Biochemist: Here are the two sequences we're working from.
Target, a putative nucleic-acid-binding protein from Sphingomonas (possibly one domain of it): MRSVDTNVVLRLIVADDKAQVREVQTLLQNEVLHVSLTVLIEVEWVLRSAYGWRRERTAEVLTVLTDLDGLDVEEAAMVRWAAGRLAEGADFADMIHLVAARHMSGFVTFDRSLARGAGEDAPLPVETLGVS
Starting binder, a nanobody: QVQLQESGGGLVQAGGSLRLSCAASGSVSSFVTWTWYRQAPGKQREWVATMAIVGVPFYASSVEGRFTLSRDNAKNTVYLQMNSLKPEDTAVYYCNLLQGDDDYWGQGTQVTVSS

Co-folded model of the target and the binder:
């Protein structure tokens, strides 16, 4: 099983380079591809910033990726949680930071919006530092 | 080999709806990309909508919110639901399937939107 970069994952989603799409299709026919948390952060950012995708569509894609035949997505269940938070208005990268740290005793931030974005089902306790 | 057949085109009044179908026959992989294009007389072929391997569709800005692309994998068919049609949507609509090294095209289906 080999891990793939952001551009490989993007060809599954946007198909804007026929030659690269064909290569990725061949990979999927022959092996399972691993997708890391950090690649998913970049995928979300590229879809939003370069392709102008709305958060609802981006969240739907991230969710579908976790169940796609031929992909092994790191922390698939927690990525689905993070995609749901994205659809509700949270920053996806912030949610993935919580996923990556979920086995720790807590997460510390200066950003009130991160804690609000995570909601009641956050994978670990979140503490917001600083003054009101 | 794969062969594509578009259907569902026709004449409709502005504000109306049509549903286009593109059915593939032959050996169709699970890992394919479906794209709709259109071409009006005297114009270049224009991208309309794509459903890549992930299966979440996306659209040209001119049709976003009005057109919906969906697929039925059991029938190897994609559908383009076209709502709130405008005269500028008048074109021949072409279905494209990208599978491996092969790029398959249908013959097209005419959509005409009258004012």
């Amino acid at each position: 099983m080999r891990s793939v970069d952001t551009n490989v994952v993007l060809r599954l989603i946007v198909a804007d380079d026929k030659a690269q799409v064909r290569e990725v299709q061949t990979l999927l026919q022959n092996e399972v591809l691993h997708v890391s948390l950090t690649v998913l952060i970049e995928v979300e950012w590229v879809l939003r910033s370069a392709y102008g995708w709305r958060r609802e569509r981006t969240a739907e894609v991230l969710t579908v990726l976790t169940d796609l035949d031929g992909l092994d997505v790191e922390e698939a269940a927690m990525v689905r949680w993070a995609a749901g938070r994205l659809a509700e208005g949270a920053d996806f990268a912030d949610m993935i930071h919580l996923v990556a740290a979920r086995h720790m005793s807590g997460f510390v931030t200066f950003d009130r919006s991160l804690a609000r974005g995570a909601g009641e089902d956050a994978p670990l306790p979140v503490e917001t530092l600083g003054v009101s | 080999q794969v062969q594509l057949q578009e259907s569902g085109g026709g004449l409709v009044q502005a504000g109306g709806s049509l549903r286009l179908s593109c059915a593939a026959s032959g050996s169709v992989s699970s890992f394919v990309t479906w794209t709709w294009y259109r071409q009006a007389p005297g114009k270049q072929r224009e991208w309309v909508a794509t459903m890549a391997i992930v299966g979440v569709p996306f659209y040209a800005s001119s049709v976003e919110g009005r057109f919906t692309l969906s697929r039925d994998n059991a029938k190897n068919t994609v559908y383009l639901q076209m709502n709130s049609l405008k005269p500028e949507d008048t074109a021949v609509y072409y279905c494209n399937l990208l599978q491996g090294d092969d790029d398959y095209w249908g013959q097209g289906t005419q959509v005409t939107v009258s004012s």
Residues are numbered sequentially along each chain. What does the site look like?

Structural biologist: On the target, helices supply L12, I13, K18, V21, R22, Q25, L28, Q29, R57 and V61, and loops add V14, A15, W53 and D69. So it's a greasy surface with charges around it: basic K18, R22 and R57, acidic D69. All three of the binder's CDR loops reach it. Nothing here has been tested at the bench: the structures are computed, and every effect on binding is a model's prediction.

Biochemist: Start in CDR2 with A52D/F58Y. In the starting design, A52 sits against the target's I13, and F58 lies against V14, W53 and R57. Tell me what this pair does to affinity for the target.

Structural biologist: Lowers it, by a large predicted margin, so the starting design remains the current lead. The model can't place either new side chain reliably, so there are no new contacts to read. My inference is that an acid at 52 suits oily I13 badly, but the pair doesn't show which substitution does the harm.

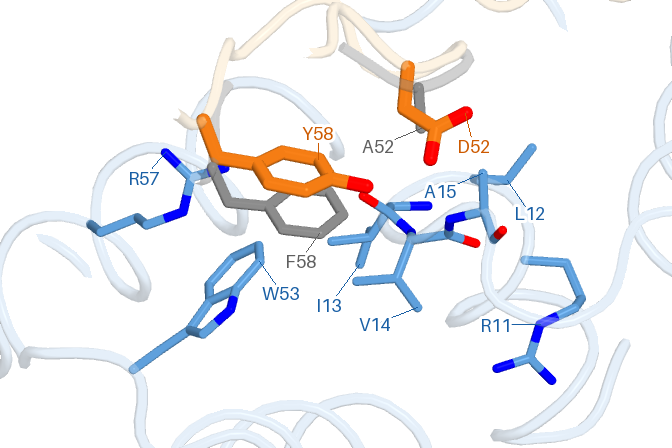
Close-up of A52D/F58Y, old side chains in gray, new ones in orange, and target residues including I13, V14, W53 and R57 in blue. Throughout, dashed lines are the polar contacts of just the one model drawn; the text follows the consensus of the predictions, so the two can differ.

Biochemist: Now CDR1, with S30K alone. S30 makes no lasting contact with the target. Is the S30K mutant worse at binding than the current lead?

Structural biologist: No, it's predicted to be better, and K30 is carried forward. The lysine forms a salt bridge with the target's D69. Opposite charges meeting where the serine did nothing is the likely reason, and with a single substitution the gain belongs to K30.

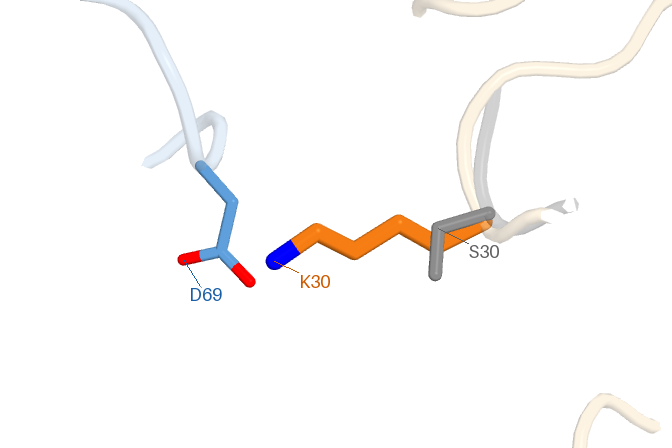
Close-up of S30K beside the target's D69.

Biochemist: Next, S29F/A52L/V56D. S29 hydrogen-bonds to the target's Q29, A52 touches I13, and V56 rests on E60, V61 and V64. Describe the change in predicted affinity.

Structural biologist: Predicted affinity falls steeply, and the lead stays as it was. None of the three new side chains gets a dependable position. D56 would put a negative charge near the target's E60 and two valines, which probably doesn't help, but three changes at once leave the blame unassigned.

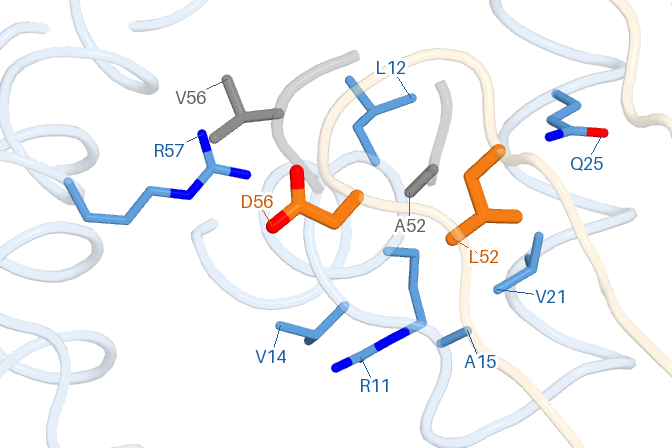
Close-up of A52L and V56D from this mutant, with target residues including L12, V14 and R57.

Biochemist: Back to CDR1 for S29A/F31I. S29 has that hydrogen bond to Q29. F31 lies against the target's L28 and D69, and its backbone hydrogen-bonds to Q25. Does this mutant hold on to the target more tightly?

Structural biologist: Seemingly not; its grip is predicted to loosen a great deal, so both old residues stay. The model gives no trustworthy placement for A29 or I31. Alanine can't make the serine's side-chain hydrogen bond, and isoleucine has no aromatic ring. Either loss could matter, and this mutant can't separate them.

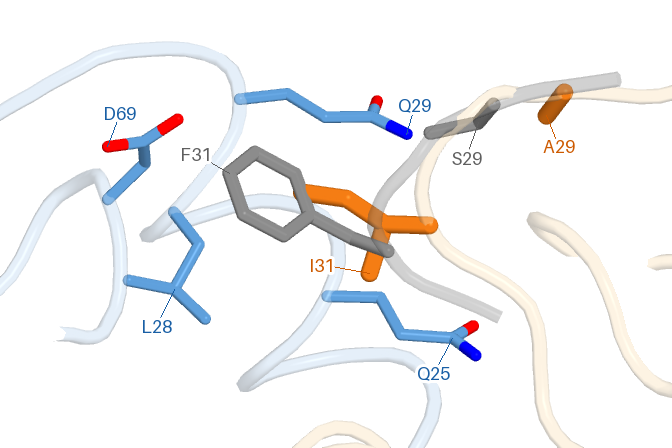
Close-up of S29A/F31I, with the target's Q25, L28, Q29 and D69.

Biochemist: Then F58I/Q99V, across CDR2 and CDR3. In the current lead F58 covers V14 and W53, while Q99 only grazes Q25. What is the expected affinity change?

Structural biologist: A decrease, clear but not among the largest, so F58 and Q99 are kept. Oddly, I58 still covers V14 and W53, V99 still grazes Q25, and the binder's T33 even picks up a hydrogen bond to Q25. The listed contacts don't explain the drop. Losing the aromatic ring at 58 is one possibility, no more than that.

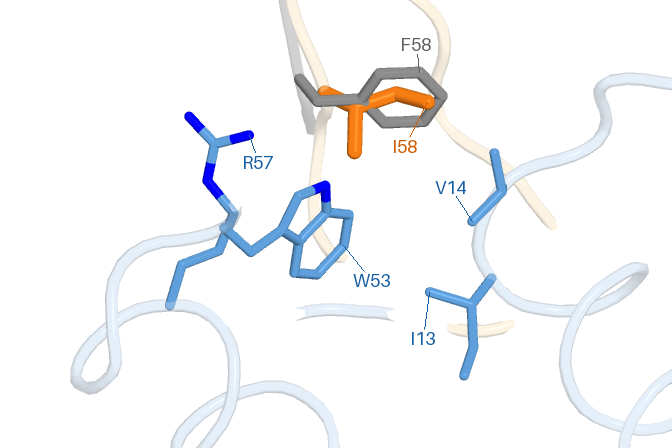
Close-up of F58I from this mutant, with the target's I13, V14, W53 and R57.

Biochemist: Take position 99 by itself, as Q99D. The glutamine's only contact is that light one with Q25. Tell me what Q99D does to affinity for the target.

Structural biologist: Leaves it about unchanged, by prediction, and the lead keeps Q99. D99 makes only light contact with Q25 and Q29. Elsewhere T33 gains a hydrogen bond to Q25, while F58 loses its contact with W53. A side chain that contributes little can probably be swapped at little cost.

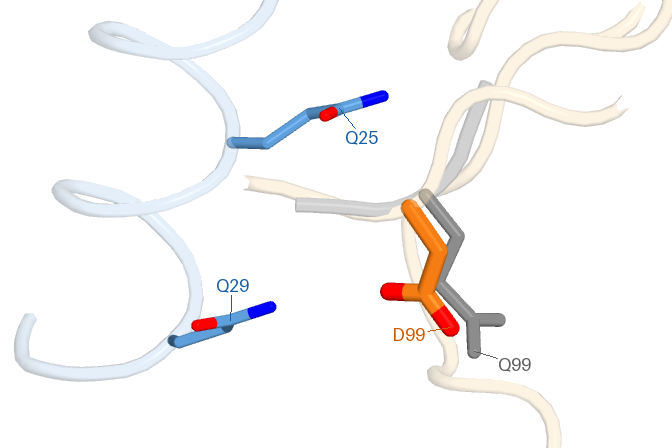
Close-up of Q99D near the target's Q25 and Q29.

Biochemist: F31V, alone this time. The phenylalanine has its contacts with L28 and D69, plus the backbone hydrogen bond to Q25. Is the F31V mutant worse at binding than the current lead?

Structural biologist: Yes, much worse according to the model, and F31 stays. V31 touches only Q25, without the backbone hydrogen bond. The K30–D69 salt bridge goes too, as does the hydrogen bond from G100's backbone to Q25. Valine is probably too small to cover what the phenylalanine covers.

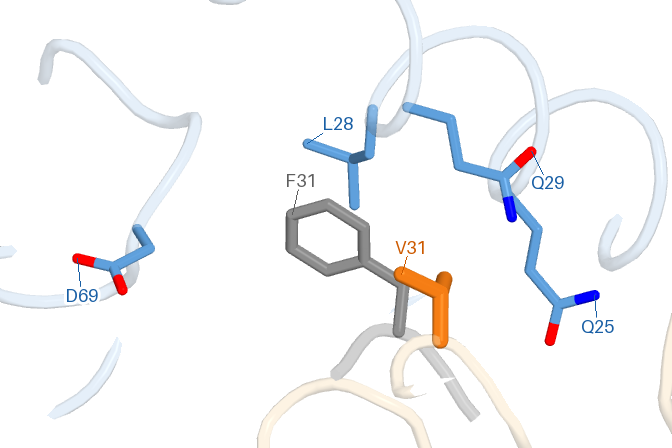
Close-up of F31V, with the target's Q25, L28, Q29 and D69.

Biochemist: Now T33F/V54Y. T33 has slight contact with A15, V21 and Q25. V54 is buried among L12, I13, V61, V64 and L65, and its backbone pairs with that of L12. Describe the change in predicted affinity.

Structural biologist: Predicted affinity falls sharply, so T33 and V54 remain. Neither aromatic residue gets a pose worth trusting. Both are much bulkier than what they replace, so crowding is a fair guess, though the two can't be told apart here.

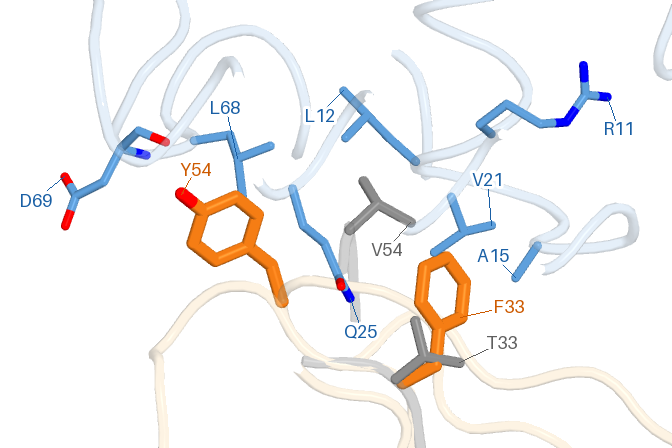
Close-up of T33F/V54Y, the mutant laid onto the earlier design's pose, with target residues including L12, A15, V21 and Q25.

Biochemist: Over to CDR3 for L98V. The leucine lies against K18, V21 and R22, and its backbone hydrogen-bonds to Q25. Does the L98V mutant hold on to the target more tightly?

Structural biologist: Seemingly not; the prediction is a much weaker grip, and L98 stays. The backbone hydrogen bond to Q25 survives, but the side chain's contacts with K18, V21 and R22 disappear. Valine is shorter than leucine, which probably leaves that patch uncovered.

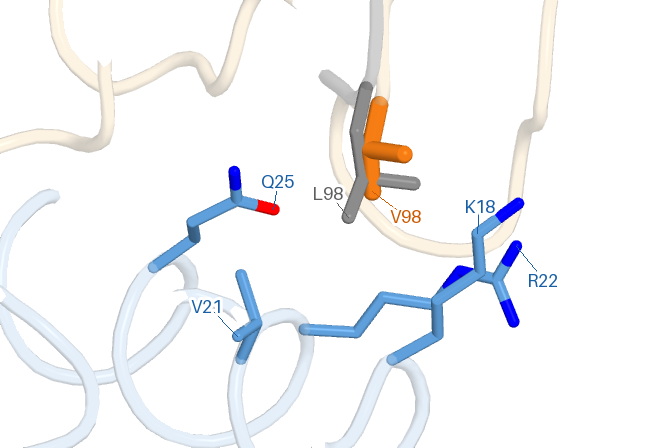
Close-up of L98V, with the target's K18, V21, R22 and Q25.

Biochemist: K30G/F31L removes the lysine that pairs with D69 and replaces the phenylalanine that touches L28 and D69. What is the expected affinity change?

Structural biologist: A large decrease, so K30 and F31 are both retained. G30 has no lasting contact. L31 keeps the backbone hydrogen bond to Q25 and still touches L28, but not D69. The mutant gives up a charge pair and an aromatic ring together, so the cost can't be divided between them.

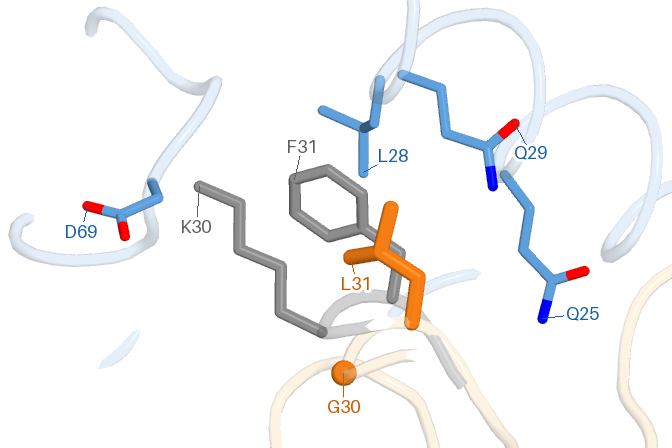
Close-up of K30G/F31L, with the target's Q25, L28, Q29 and D69.

Biochemist: F31P/V56T/D103P touches all three loops. F31 has the contacts we've discussed, V56 rests on E60, V61 and V64, and D103 forms salt bridges with K18 and R22. Tell me what this trio does to affinity for the target.

Structural biologist: Lowers it greatly, the model predicts, and the lead is unchanged. No new side chain is placed with confidence. P103 has no charge to offer K18 and R22, and P31 has no aromatic ring, so there are at least two plausible causes and no way to choose.

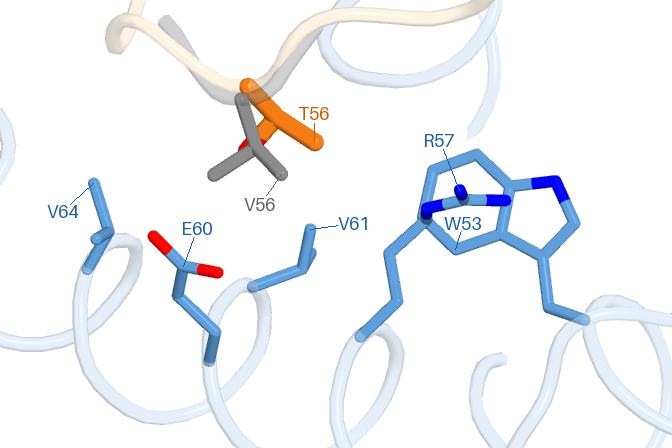
Close-up of V56T from this mutant, laid onto the earlier design's pose, with the target's W53, R57, E60, V61 and V64.

Biochemist: F31Y/I53V/P57T, then. F31 is as before. I53 touches L12, Q25 and L28 and pairs backbone to backbone with L12, while P57 just brushes R57. Is this mutant worse at binding than the current lead?

Structural biologist: No, it's predicted to be better, and all three substitutions are carried forward. Y31 keeps the old contacts, adds Q29, and its side chain hydrogen-bonds to the backbone of D69. V53 keeps the L12 pairing but touches less. T57's backbone hydrogen-bonds to R57, although the binder's E64 loses its salt bridge with that arginine. The tyrosine's added polar group is an attractive explanation, but the gain belongs to the trio.

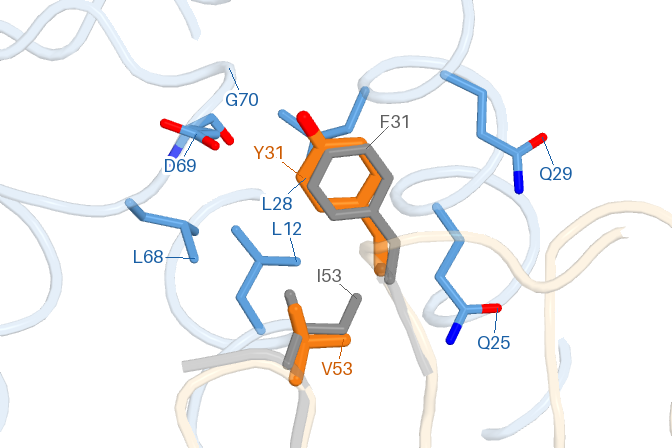
Close-up of F31Y and I53V, with target residues including L12, Q25, L28, Q29 and D69.

Biochemist: In CDR3, D101E. The aspartate's backbone hydrogen-bonds to R22. Describe the change in predicted affinity.

Structural biologist: Predicted affinity falls, plainly though not drastically, so D101 stays. E101 only skims R22 and T26, and the backbone hydrogen bonds to R22 from both 101 and G100 are lost. D103 gains a salt bridge with R22, which evidently doesn't compensate. The charge is the same, so glutamate's extra length is the likely culprit.

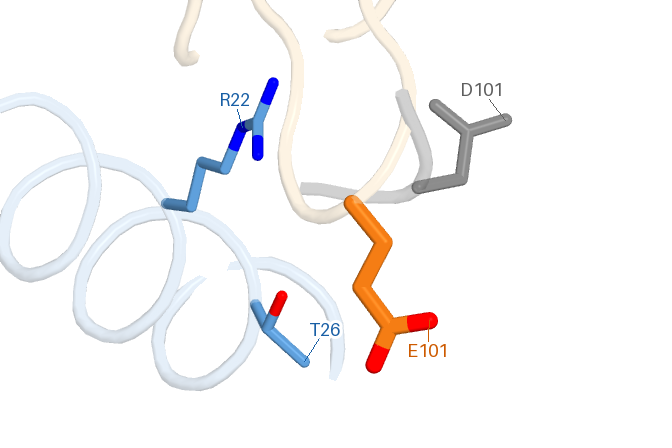
Close-up of D101E, with the target's R22 and T26.

Biochemist: V56G/L98V pairs a new substitution with one we've met. V56 now sits against W53, and L98 still covers K18, V21 and R22. Does the mutant hold on to the target more tightly?

Structural biologist: Seemingly not; its predicted grip is far looser, and V56 and L98 both stay. Neither new residue is reliably placed. L98V alone was costly in the earlier lead, so it probably contributes here. What G56 does remains unknown.

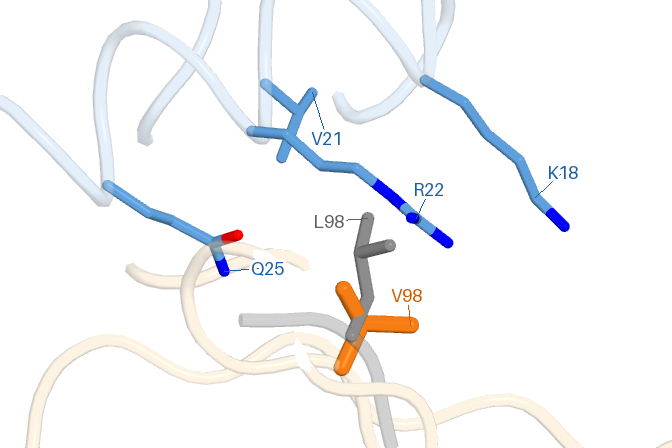
Close-up of L98V from this mutant, with the target's K18, V21, R22 and Q25.

Biochemist: Position 56 alone, then: V56L, replacing the valine that touches W53. What is the expected affinity change?

Structural biologist: A large decrease, so V56 remains. L56 has no dependable pose. Leucine is just as oily as valine but larger, so lack of room is the likeliest reading.

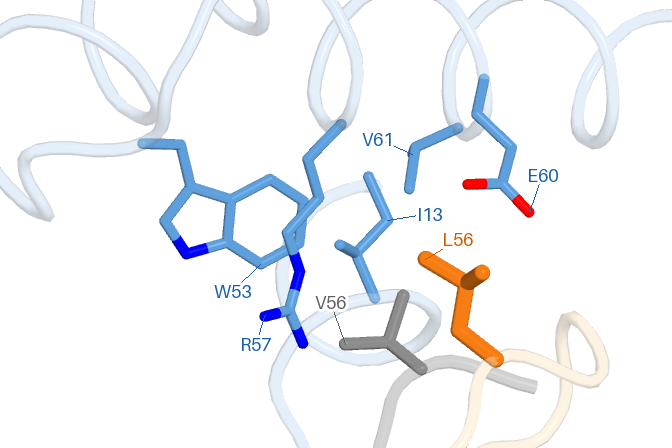
Close-up of V56L, with the target's I13, W53, R57, E60 and V61.

Biochemist: And T33V/V56S. T33 now hydrogen-bonds to Q25, and V56 touches W53. Tell me what the pair does to affinity for the target.

Structural biologist: Raises it, by prediction, and both substitutions join the lead. V33 gives up the hydrogen bond to Q25 but settles against A15. S56 leaves W53, and its side chain hydrogen-bonds to the backbone of I13. Nearby, V54 regains contact with V61. An oily residue facing alanine and a small polar one finding a partner both make sense, but their shares can't be separated.

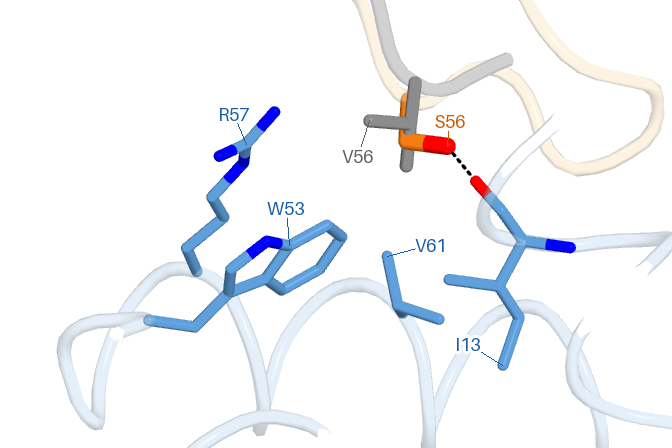
Close-up of V56S from this mutant, with the target's I13, W53, R57 and V61.

Biochemist: So where does that leave the design?

Structural biologist: This last lead is the best of the series, predicted to bind far better than the starting nanobody. It carries S30K, F31Y, T33V, I53V, V56S and P57T.
Final design: QVQLQESGGGLVQAGGSLRLSCAASGSVSKYVVWTWYRQAPGKQREWVATMAVVGSTFYASSVEGRFTLSRDNAKNTVYLQMNSLKPEDTAVYYCNLLQGDDDYWGQGTQVTVSS

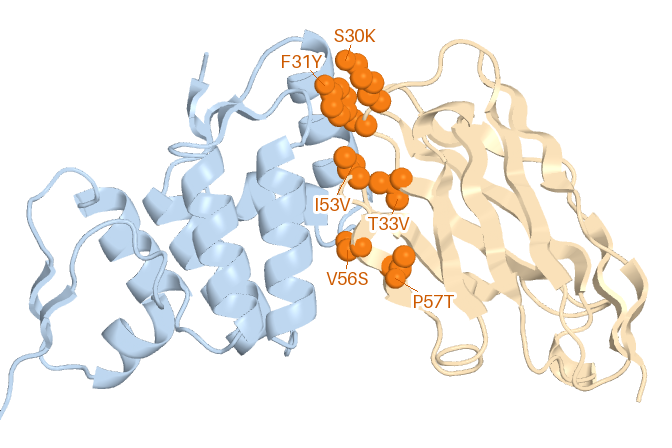
The whole final complex, target in pale blue and binder in pale orange, with the side chains that differ from the start as orange spheres.

Biochemist: What does this target want from a binder?

Structural biologist: In CDR1, the predictions favor a lysine at 30 to pair with D69, the best-isolated gain we have. Position 31 wants an aromatic ring over L28 and D69. Valine alone was very costly there, and isoleucine, leucine and proline all sat in mutants that failed badly. Tyrosine looks at least compatible, though it arrived with two other changes. At 33, valine came with a gain and phenylalanine with a loss, each in company, so a modest size seems the safer choice.

Biochemist: And CDR2 and CDR3?

Structural biologist: In CDR2, keep a small residue at 52 against I13 and valine at 54 in its greasy pocket, though the replacements there were only tried in combinations. Keep phenylalanine at 58 on V14 and W53, with the same caution. At 56, avoid leucine; serine is favored, but only as part of a pair. In CDR3, leucine at 98 carries real weight over K18, V21 and R22, and even valine falls short. Keep aspartate at 101, since glutamate costs affinity, and an acid at 103 for K18, though its removal was never isolated. Position 99 has the most freedom: aspartate changed little. Overall, the predictions favor filling the oily surface with side chains of the right size, and placing charges only where an opposite charge waits.